# Shaping a minibinder against the Obg domain

The target is the Obg domain of the GTPase Obg from *Bifidobacterium longum*.

Target sequence: SDFVDRVTVHVKGGDGGNGSAGIRREKYKPLAGPNGGNGGDGGSVVFVADRNATSLLDYRFMPHRVAGSGTMGLGDNKDGSKGEDLILPVPCGTVVFEARGEQGKAKHPGAQLADLRHEGDRCVVAQGGAGGLGNIALANKTRRAPGFALLGELGEERDVILELKSI

Starting binder: SLADKLKKRLDEAEGDFDKQLAIIEELVYVAKEGDEKEQDEAHKLLAEVYLKHKRNPKMAQALNKLIRSVVEFFAKQ

Computed backbone of the complex, before any changes:
């Protein structure tokens, strides 16, 4: 008989960490200059074809997958750490689609994003957010110590459909 | 000043994302291409606008892109 394993997965890349607006503190120099580093980038969610993966069942039971967020920028020109990518195994032969439909209801496949035929084939399905710029990165000749840093960008959040054809 | 006029227009456009964004894009142009005084005033206003709206995700995302473009513009000089 013909079977198609199909599951909707809710994926979110990690958020970028905020940039730091730190000011270098030298007790006799009130505007000594910016020292805030950038926030770290968020990690991405990636499906990878894995010959040891035999079903999509885990995604049915645990459909929400979120990559690690980047951490906040620090003082002393120290950037935040990048969030970890979330690497998710699927059987070889899994096809990845956009998910279409109303939130909270059964969704159907949209455009094909990837056909993960061979071991090691991969598809980034949710990009991590960029880390925010720290005040060092924002400084210029006329504004050596800007009073702000950029917040990290949110990671991409979407639904995708994994489909494993048995024929 | 040009920055003062843009600030007034921004205040008048409160609640209208598309209008505010168009005005912020004008401000970004001044921050890149204005004379030295205009650039300084525009950079100060961009910071003020960012601090006001950084907790609004849609506005913050747009502002991040635009402010990064200003940073990139001057890094190439």
């Amino acid at each position: 008989s013909d079977f198609v394993d199909r599951v909707t997965v809710h994926v979110k890349g990690g958020d970028g960490g905020n940039g730091s607006a730190g000011i270098r503190r030298e007790k006799y120099k009130p505007l000594a200059g910016p020292n805030g580093g950038n926030g770290g980038d968020g990690g991405s969610v990636v499906f990878v074809a894995d010959r040891n993966a035999t079903s999509l069942l885990d995604y049915r039971f645990m459909p929400h997958r979120v990559a690690g967020s980047g951490t906040m920028g620090l003082g002393d020109n120290k950037d935040g750490s990048k969030g970890e990518d979330l690497i998710l195994p699927v059987p070889c032969g899994t096809v990845v689609f956009e998910a279409r439909g109303e939130q909270g209801k059964a969704k159907h496949p949209g455009a094909q994003l990837a056909d993960l035929r061979h071991e090691g084939d991969r598809c980034v399905v949710a990009q991590g957010g960029a880390g925010g710029l720290g005040n060092i990165a924002l400084a210029n000749k006329t504004r050596r110590a800007p009073g702000f840093a950029l917040l990290g960008e949110l990671g991409e959040e979407r639904d995708v459909i994994l489909e494993l054809k048995s024929i | 000043s040009l920055a003062d006029k843009l600030k007034k227009r921004l205040d008048e456009a409160e609640g209208d994302f598309d209008k505010q964004l168009a005005i912020i894009e004008e401000l970004v142009y001044v921050a890149k291409e204005g004379d030295e005084k205009e650039q300084d005033e525009a950079h100060k206003l961009l910071a003020e606008v960012y601090l006001k709206h950084k907790r609004n995700p849609k506005m913050a995302q747009a502002l991040n892109k635009l402010i990064r473009s200003v940073v990139e513009f001057f890094a190439k000089q």

Every structure and binding effect described here is a computer prediction, with nothing measured in the lab.

## Along the binder's helices 3 and 4

Round 1 tries K44D in helix 3, which scores level with the starting design and is not kept. Neither version has a reliable placement on the target, so no contacts can be compared.

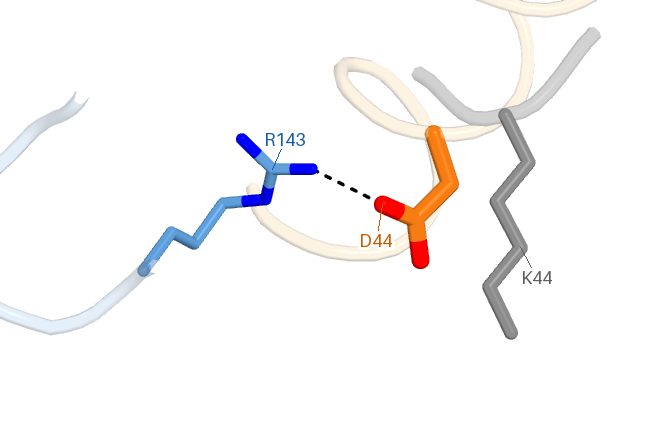
K44D near target R143, with the old side chain in gray, the new one in orange and the target in blue. Only one of the repeated predictions is pictured each time, with dashes for its possible hydrogen bonds; the text follows the consensus of the predictions, so the two can differ.

Round 2 combines A47D, Y50I, I67M and R68I, and scores below the starting design, which remains the incumbent, or best design so far. The binding mode is still unresolved, leaving the drop unexplained.

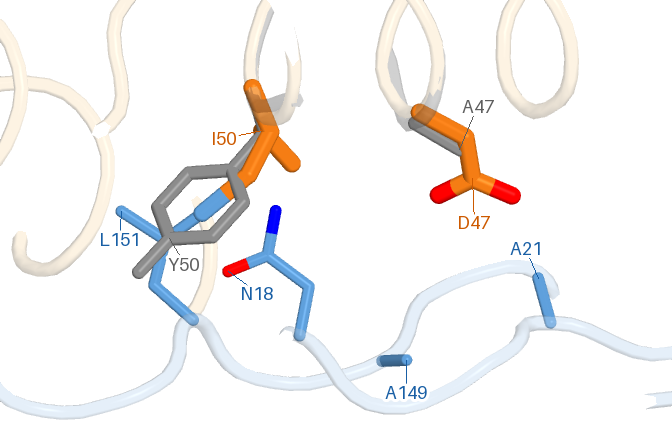
Y50I and A47D with target N18, A21, A149 and L151, the old binder overlaid on the new pose.

In round 3, A31V, K44D, L51N and V71Q together score far above the incumbent, and all are carried forward. The binder now has a defined pose: D44 forms a salt bridge with target R143, Q71 rests against target L133, N51 grazes target F148, and V31 makes no consistent contact. An acid should suit an arginine neighbor better than lysine does, but K44D alone made no difference, so the gain needs at least one of its companions.

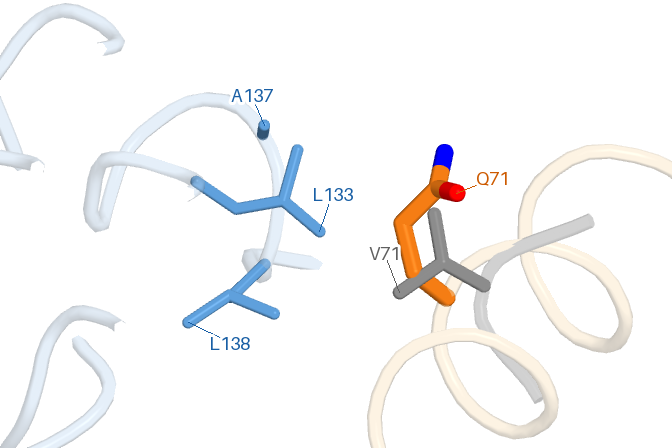
V71Q with target L133, A137 and L138.

## Helix 3 and the target's loop

Round 4's Q39N is predicted to be harmless but no improvement, and the incumbent stays. Both amides only brush target T142, so there is probably little to lose by shortening the side chain.

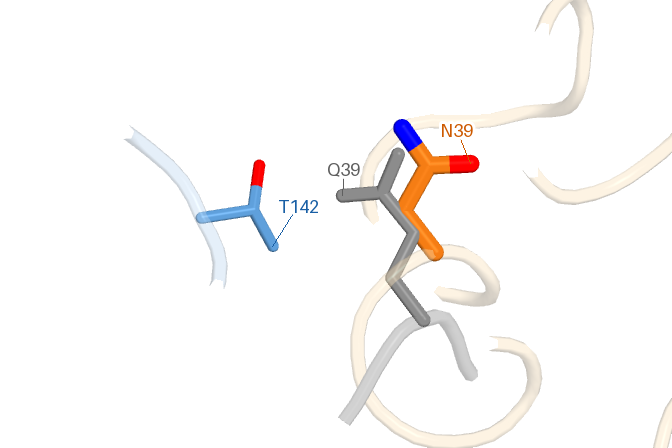
Q39N beside target T142.

Round 5 brings H43M, A47K and F74L, which tie with the incumbent and are set aside. Each adds a partner on the target: M43 reaches P146, K47 reaches G147 and L74 reaches L138. Touching more of the target does not guarantee better predicted binding.

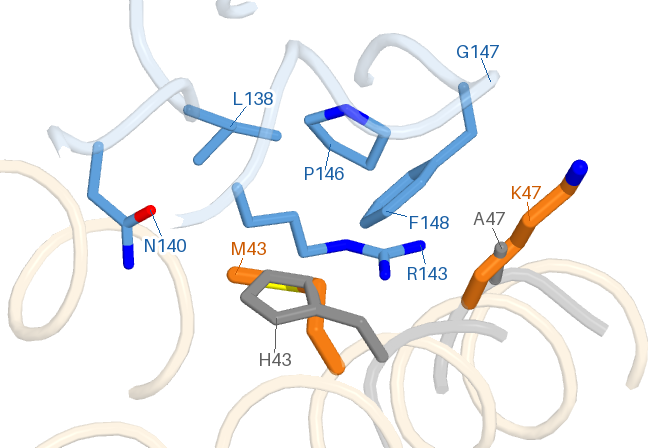
H43M and A47K with target L138, N140, R143 and P146 to F148.

Round 6 takes H43M alone, which scores above the incumbent and is adopted. The histidine lay against target R143, whereas methionine meets target F148. A flexible, nonpolar chain plausibly suits that aromatic ring. By implication, A47K, F74L or both offset this benefit in round 5.

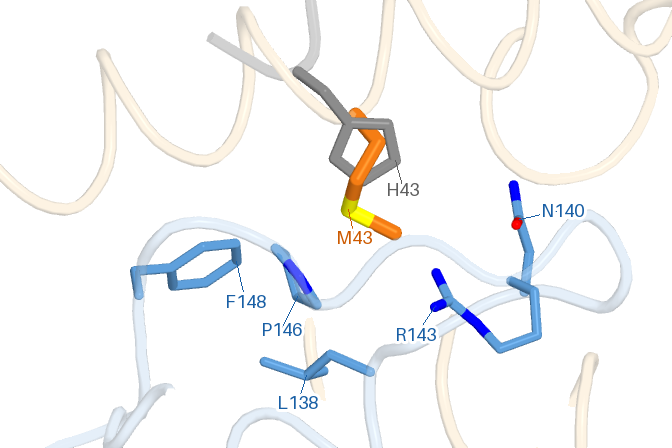
H43M with target L138, N140, R143, P146 and F148.

M43I, K54W, R55V and F74T, in round 7, are predicted to be very harmful. In the incumbent, M43 touches target F148, K54 and R55 lean on target L151, and F74 meets target N140. The variant cannot be placed reliably. Its branched or bulky side chains may fit poorly, but none can be singled out.

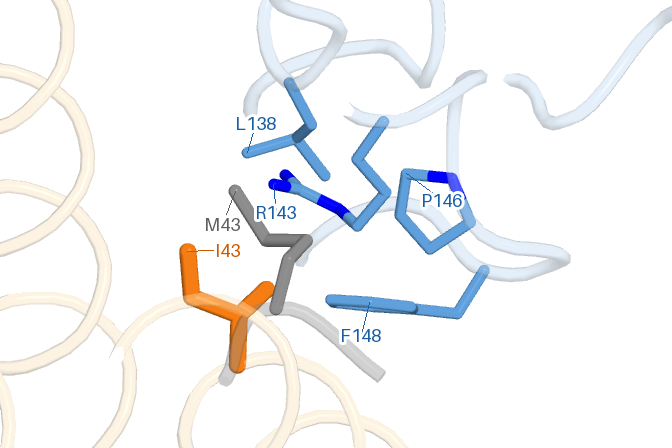
M43I with target L138, R143, P146 and F148.

## Charged contacts and the supporting helices

Round 8 introduces V28L, A47R and R68F, and scores far below the incumbent. Binder R68 had a salt bridge with target E153 and a hydrogen bond to the backbone of target G131. Phenylalanine preserves its packing against target L133 but can make neither polar link, a likely cost. The pose also shifts, and the much larger R47 sits against target G147 and F148, so the blame may be shared. L28 stays off the interface.

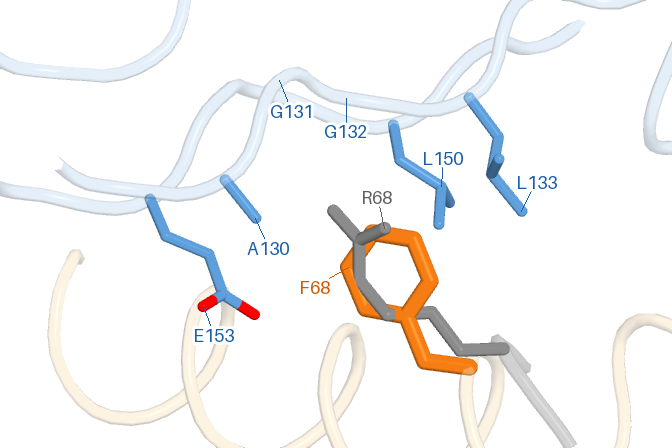
R68F with target A130 to L133, L150 and E153.

With D44N, round 9 scores about even, leaving the incumbent in place. Binder D44, by now paired with target R144, trades that salt bridge for a hydrogen bond to target R143. A neutral polar group apparently serves about as well as a charge here.

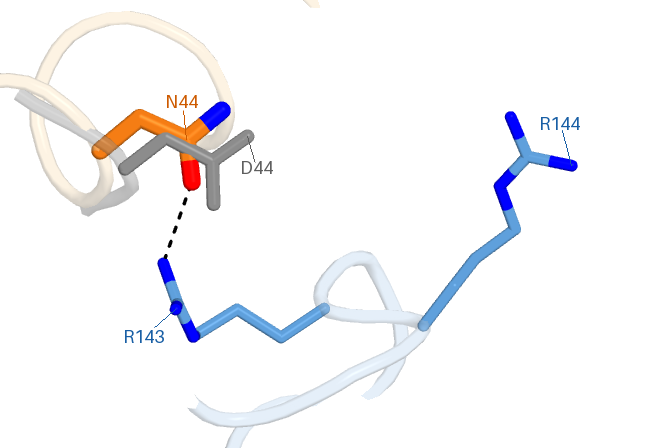
D44N with target R143 and R144.

Round 10's replacements, L2E, V28L and V49I, are predicted to be helpful and join the incumbent. None holds a contact with the target, yet the interface adjusts. Binder L46 meets target F148, A47 settles against target G147, and N51 hydrogen bonds to that glycine's backbone. Meanwhile M43 and I67 leave target F148, and Q71 leaves target L133. The effect may travel through the packing of the binder's own helices, though no single replacement can be credited.

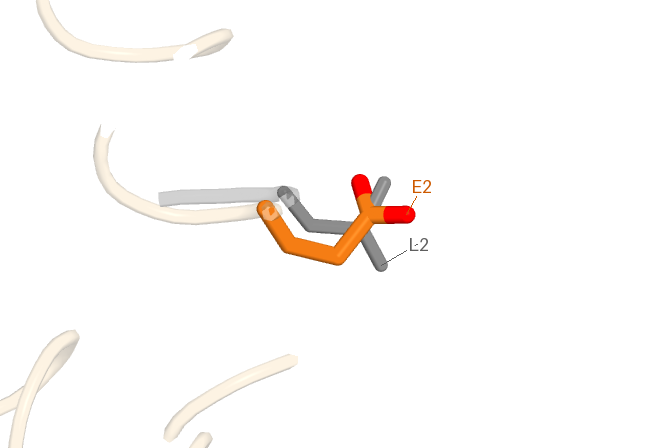
L2E, with no target residue close enough to draw.

## Side chains facing the target's backbone

Round 11 tests Q39K, N51F and Q71V, which score far below the incumbent. No dependable pose remains. Q39 had only glancing contacts, but N51 and Q71 hydrogen bonded to the target backbone at G147 and A137, respectively. Nonpolar side chains cannot supply those bonds, which may explain the loss.

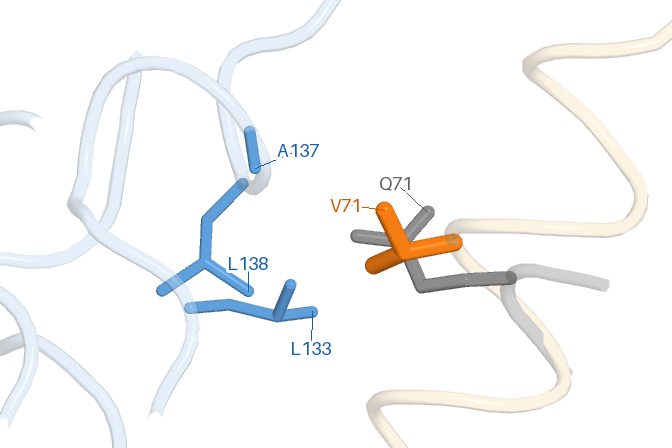
Q71V with target L133, A137 and L138.

In round 12, L10F, A47K, Y50F and N64L are predicted to be strongly harmful. The binder's placement again becomes uncertain. Y50 and N64 both hydrogen bonded to the backbone of target L151, and their replacements keep similar bulk while removing the hydroxyl and amide responsible. That is a plausible cause, although K47 could crowd the interface, and F10, at a position away from the target, could disturb the fold.

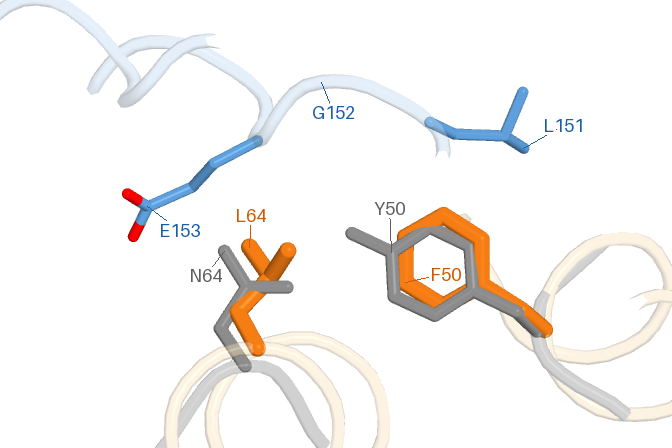
Y50F and N64L with target L151, G152 and E153, the old binder overlaid on the new pose.

Y29K, Q39K and F73E make up round 13 and score below the incumbent. Binder position 39 loses its light touch on target N140, K141 and T142, while positions 29 and 73 have no stable contact before or after. Elsewhere, Q71 gives up its bond to the backbone of target A137, so the cost may be indirect.

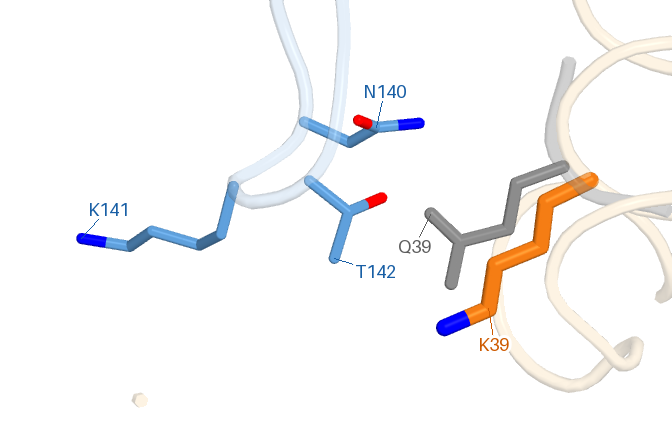
Q39K with target N140, K141 and T142.

## Around target P146 and F148

Round 14 makes one replacement, M43L, and it is predicted to be harmful. The incumbent's methionine now lies against target P146, and so does leucine, so the contacts do not explain the difference. Perhaps an unbranched chain adapts better to this surface.

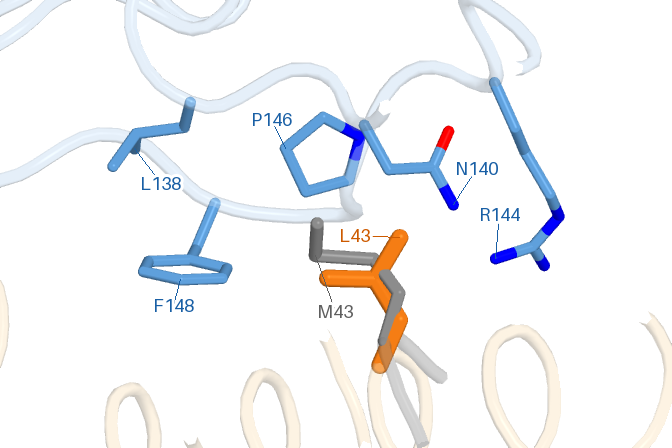
M43L with target L138, N140, R144, P146 and F148.

For round 15, M43I, L46F, A47K and Y50L together score far below the incumbent. The original residues cover target P146, G147, F148 and L150, and without them no clear pose emerges. Adding bulk at positions 46 and 47 while removing tyrosine's ring and hydroxyl probably spoils the fit, although the individual effects cannot be separated.

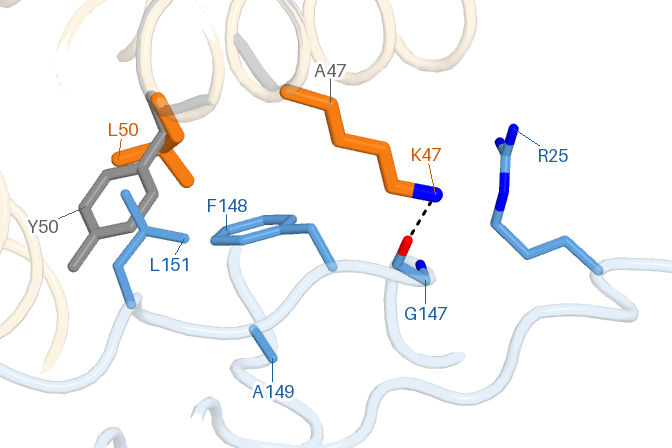
A47K and Y50L with target R25, G147 to A149 and L151, the old binder overlaid on the new pose.

## Helix 4 and the edges of the site

Round 16 applies A47V, K65N, R68F and Q71V, a set predicted to be very harmful. The variant has no trustworthy placement. K65 had no regular partner, but A47 fitted against target G147 and F148, and R68 and Q71 supplied polar links to target G131, E153 and A137. As in rounds 8 and 11, making these polar residues hydrophobic is a likely contributor.

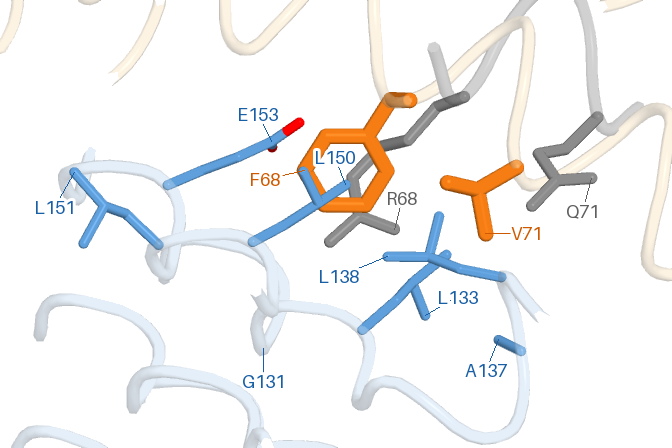
R68F and Q71V with target residues including G131, L133, A137 and E153.

Round 17, with V31Q, Q39D, M43S and N64I, scores below the incumbent. D39 gains a hydrogen bond to the backbone of target K141, a residue Q31 just brushes. However, S43 loses the packing against target P146, I64 touches target L151 without bonding to its backbone, and N51 lets go of target G147. New bonds at the edge seem not to repay these losses.

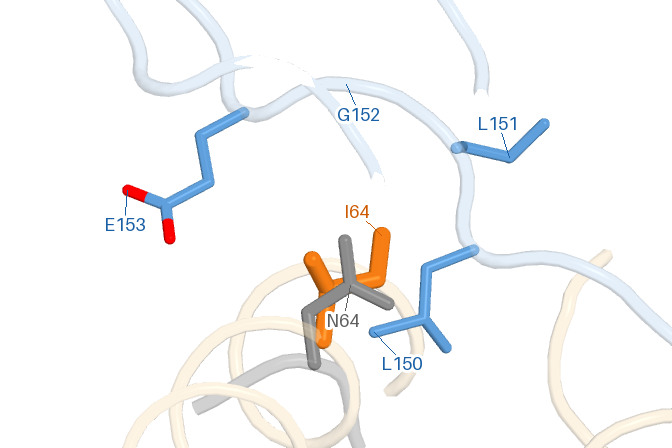
N64I with target L150 to E153.

In round 18, N64Y, I67Y and Q71K score far below the incumbent. The binder adopts a different pose. Y64 bonds to the target backbone at G152 and L154 instead of L151, Y67 lies against target L150 and L151, and K71 meets target L133 without the old bond to target A137. The two large rings may not fit the previous arrangement.

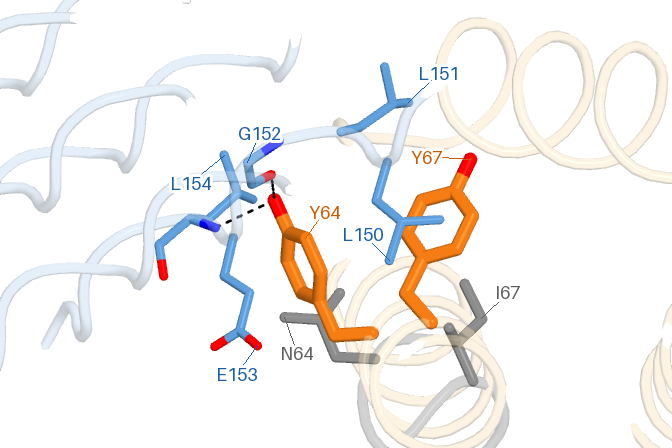
N64Y and I67Y with target L150 to L154, the old binder overlaid on the new pose.

## The interface as a whole

The best design is the incumbent from round 10, carrying L2E, V28L, A31V, H43M, K44D, V49I, L51N and V71Q. It scores far above the start, and its interface is predicted with moderate confidence.

Final binder: SEADKLKKRLDEAEGDFDKQLAIIEELLYVVKEGDEKEQDEAMDLLAEIYNKHKRNPKMAQALNKLIRSVQEFFAKQ

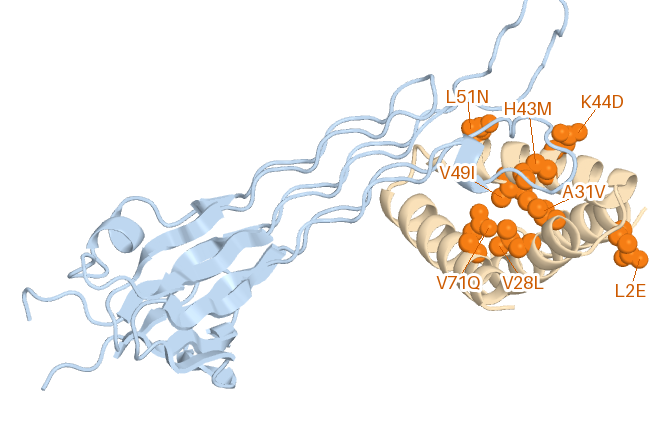
The final complex, with the target in pale blue, the binder in pale orange and side chains changed from the start as orange spheres.

The predictions favor a binder that covers the target's nonpolar loop residues while hydrogen bonding to the nearby backbone. For packing, they favor flexible methionine at 43 against target P146, L46 and a small A47 against target F148, and I67 against target L150. Y50 does both jobs, with its ring on target F148 and L150 and a bond to the backbone of target L151.

The preferred polar groups are the amides N51, N64 and Q71, which reach the target backbone at G147, L151 and A137, and R68, which links target G131 and E153. Position 44 accepts aspartate or asparagine beside the target's arginines, while E36 and D40 meet target T142.

The models argue against leucine at 43 and, on the weaker evidence of combined replacements, against enlarging A47, removing Y50's hydroxyl, or putting hydrophobic side chains at 51, 64, 68 or 71.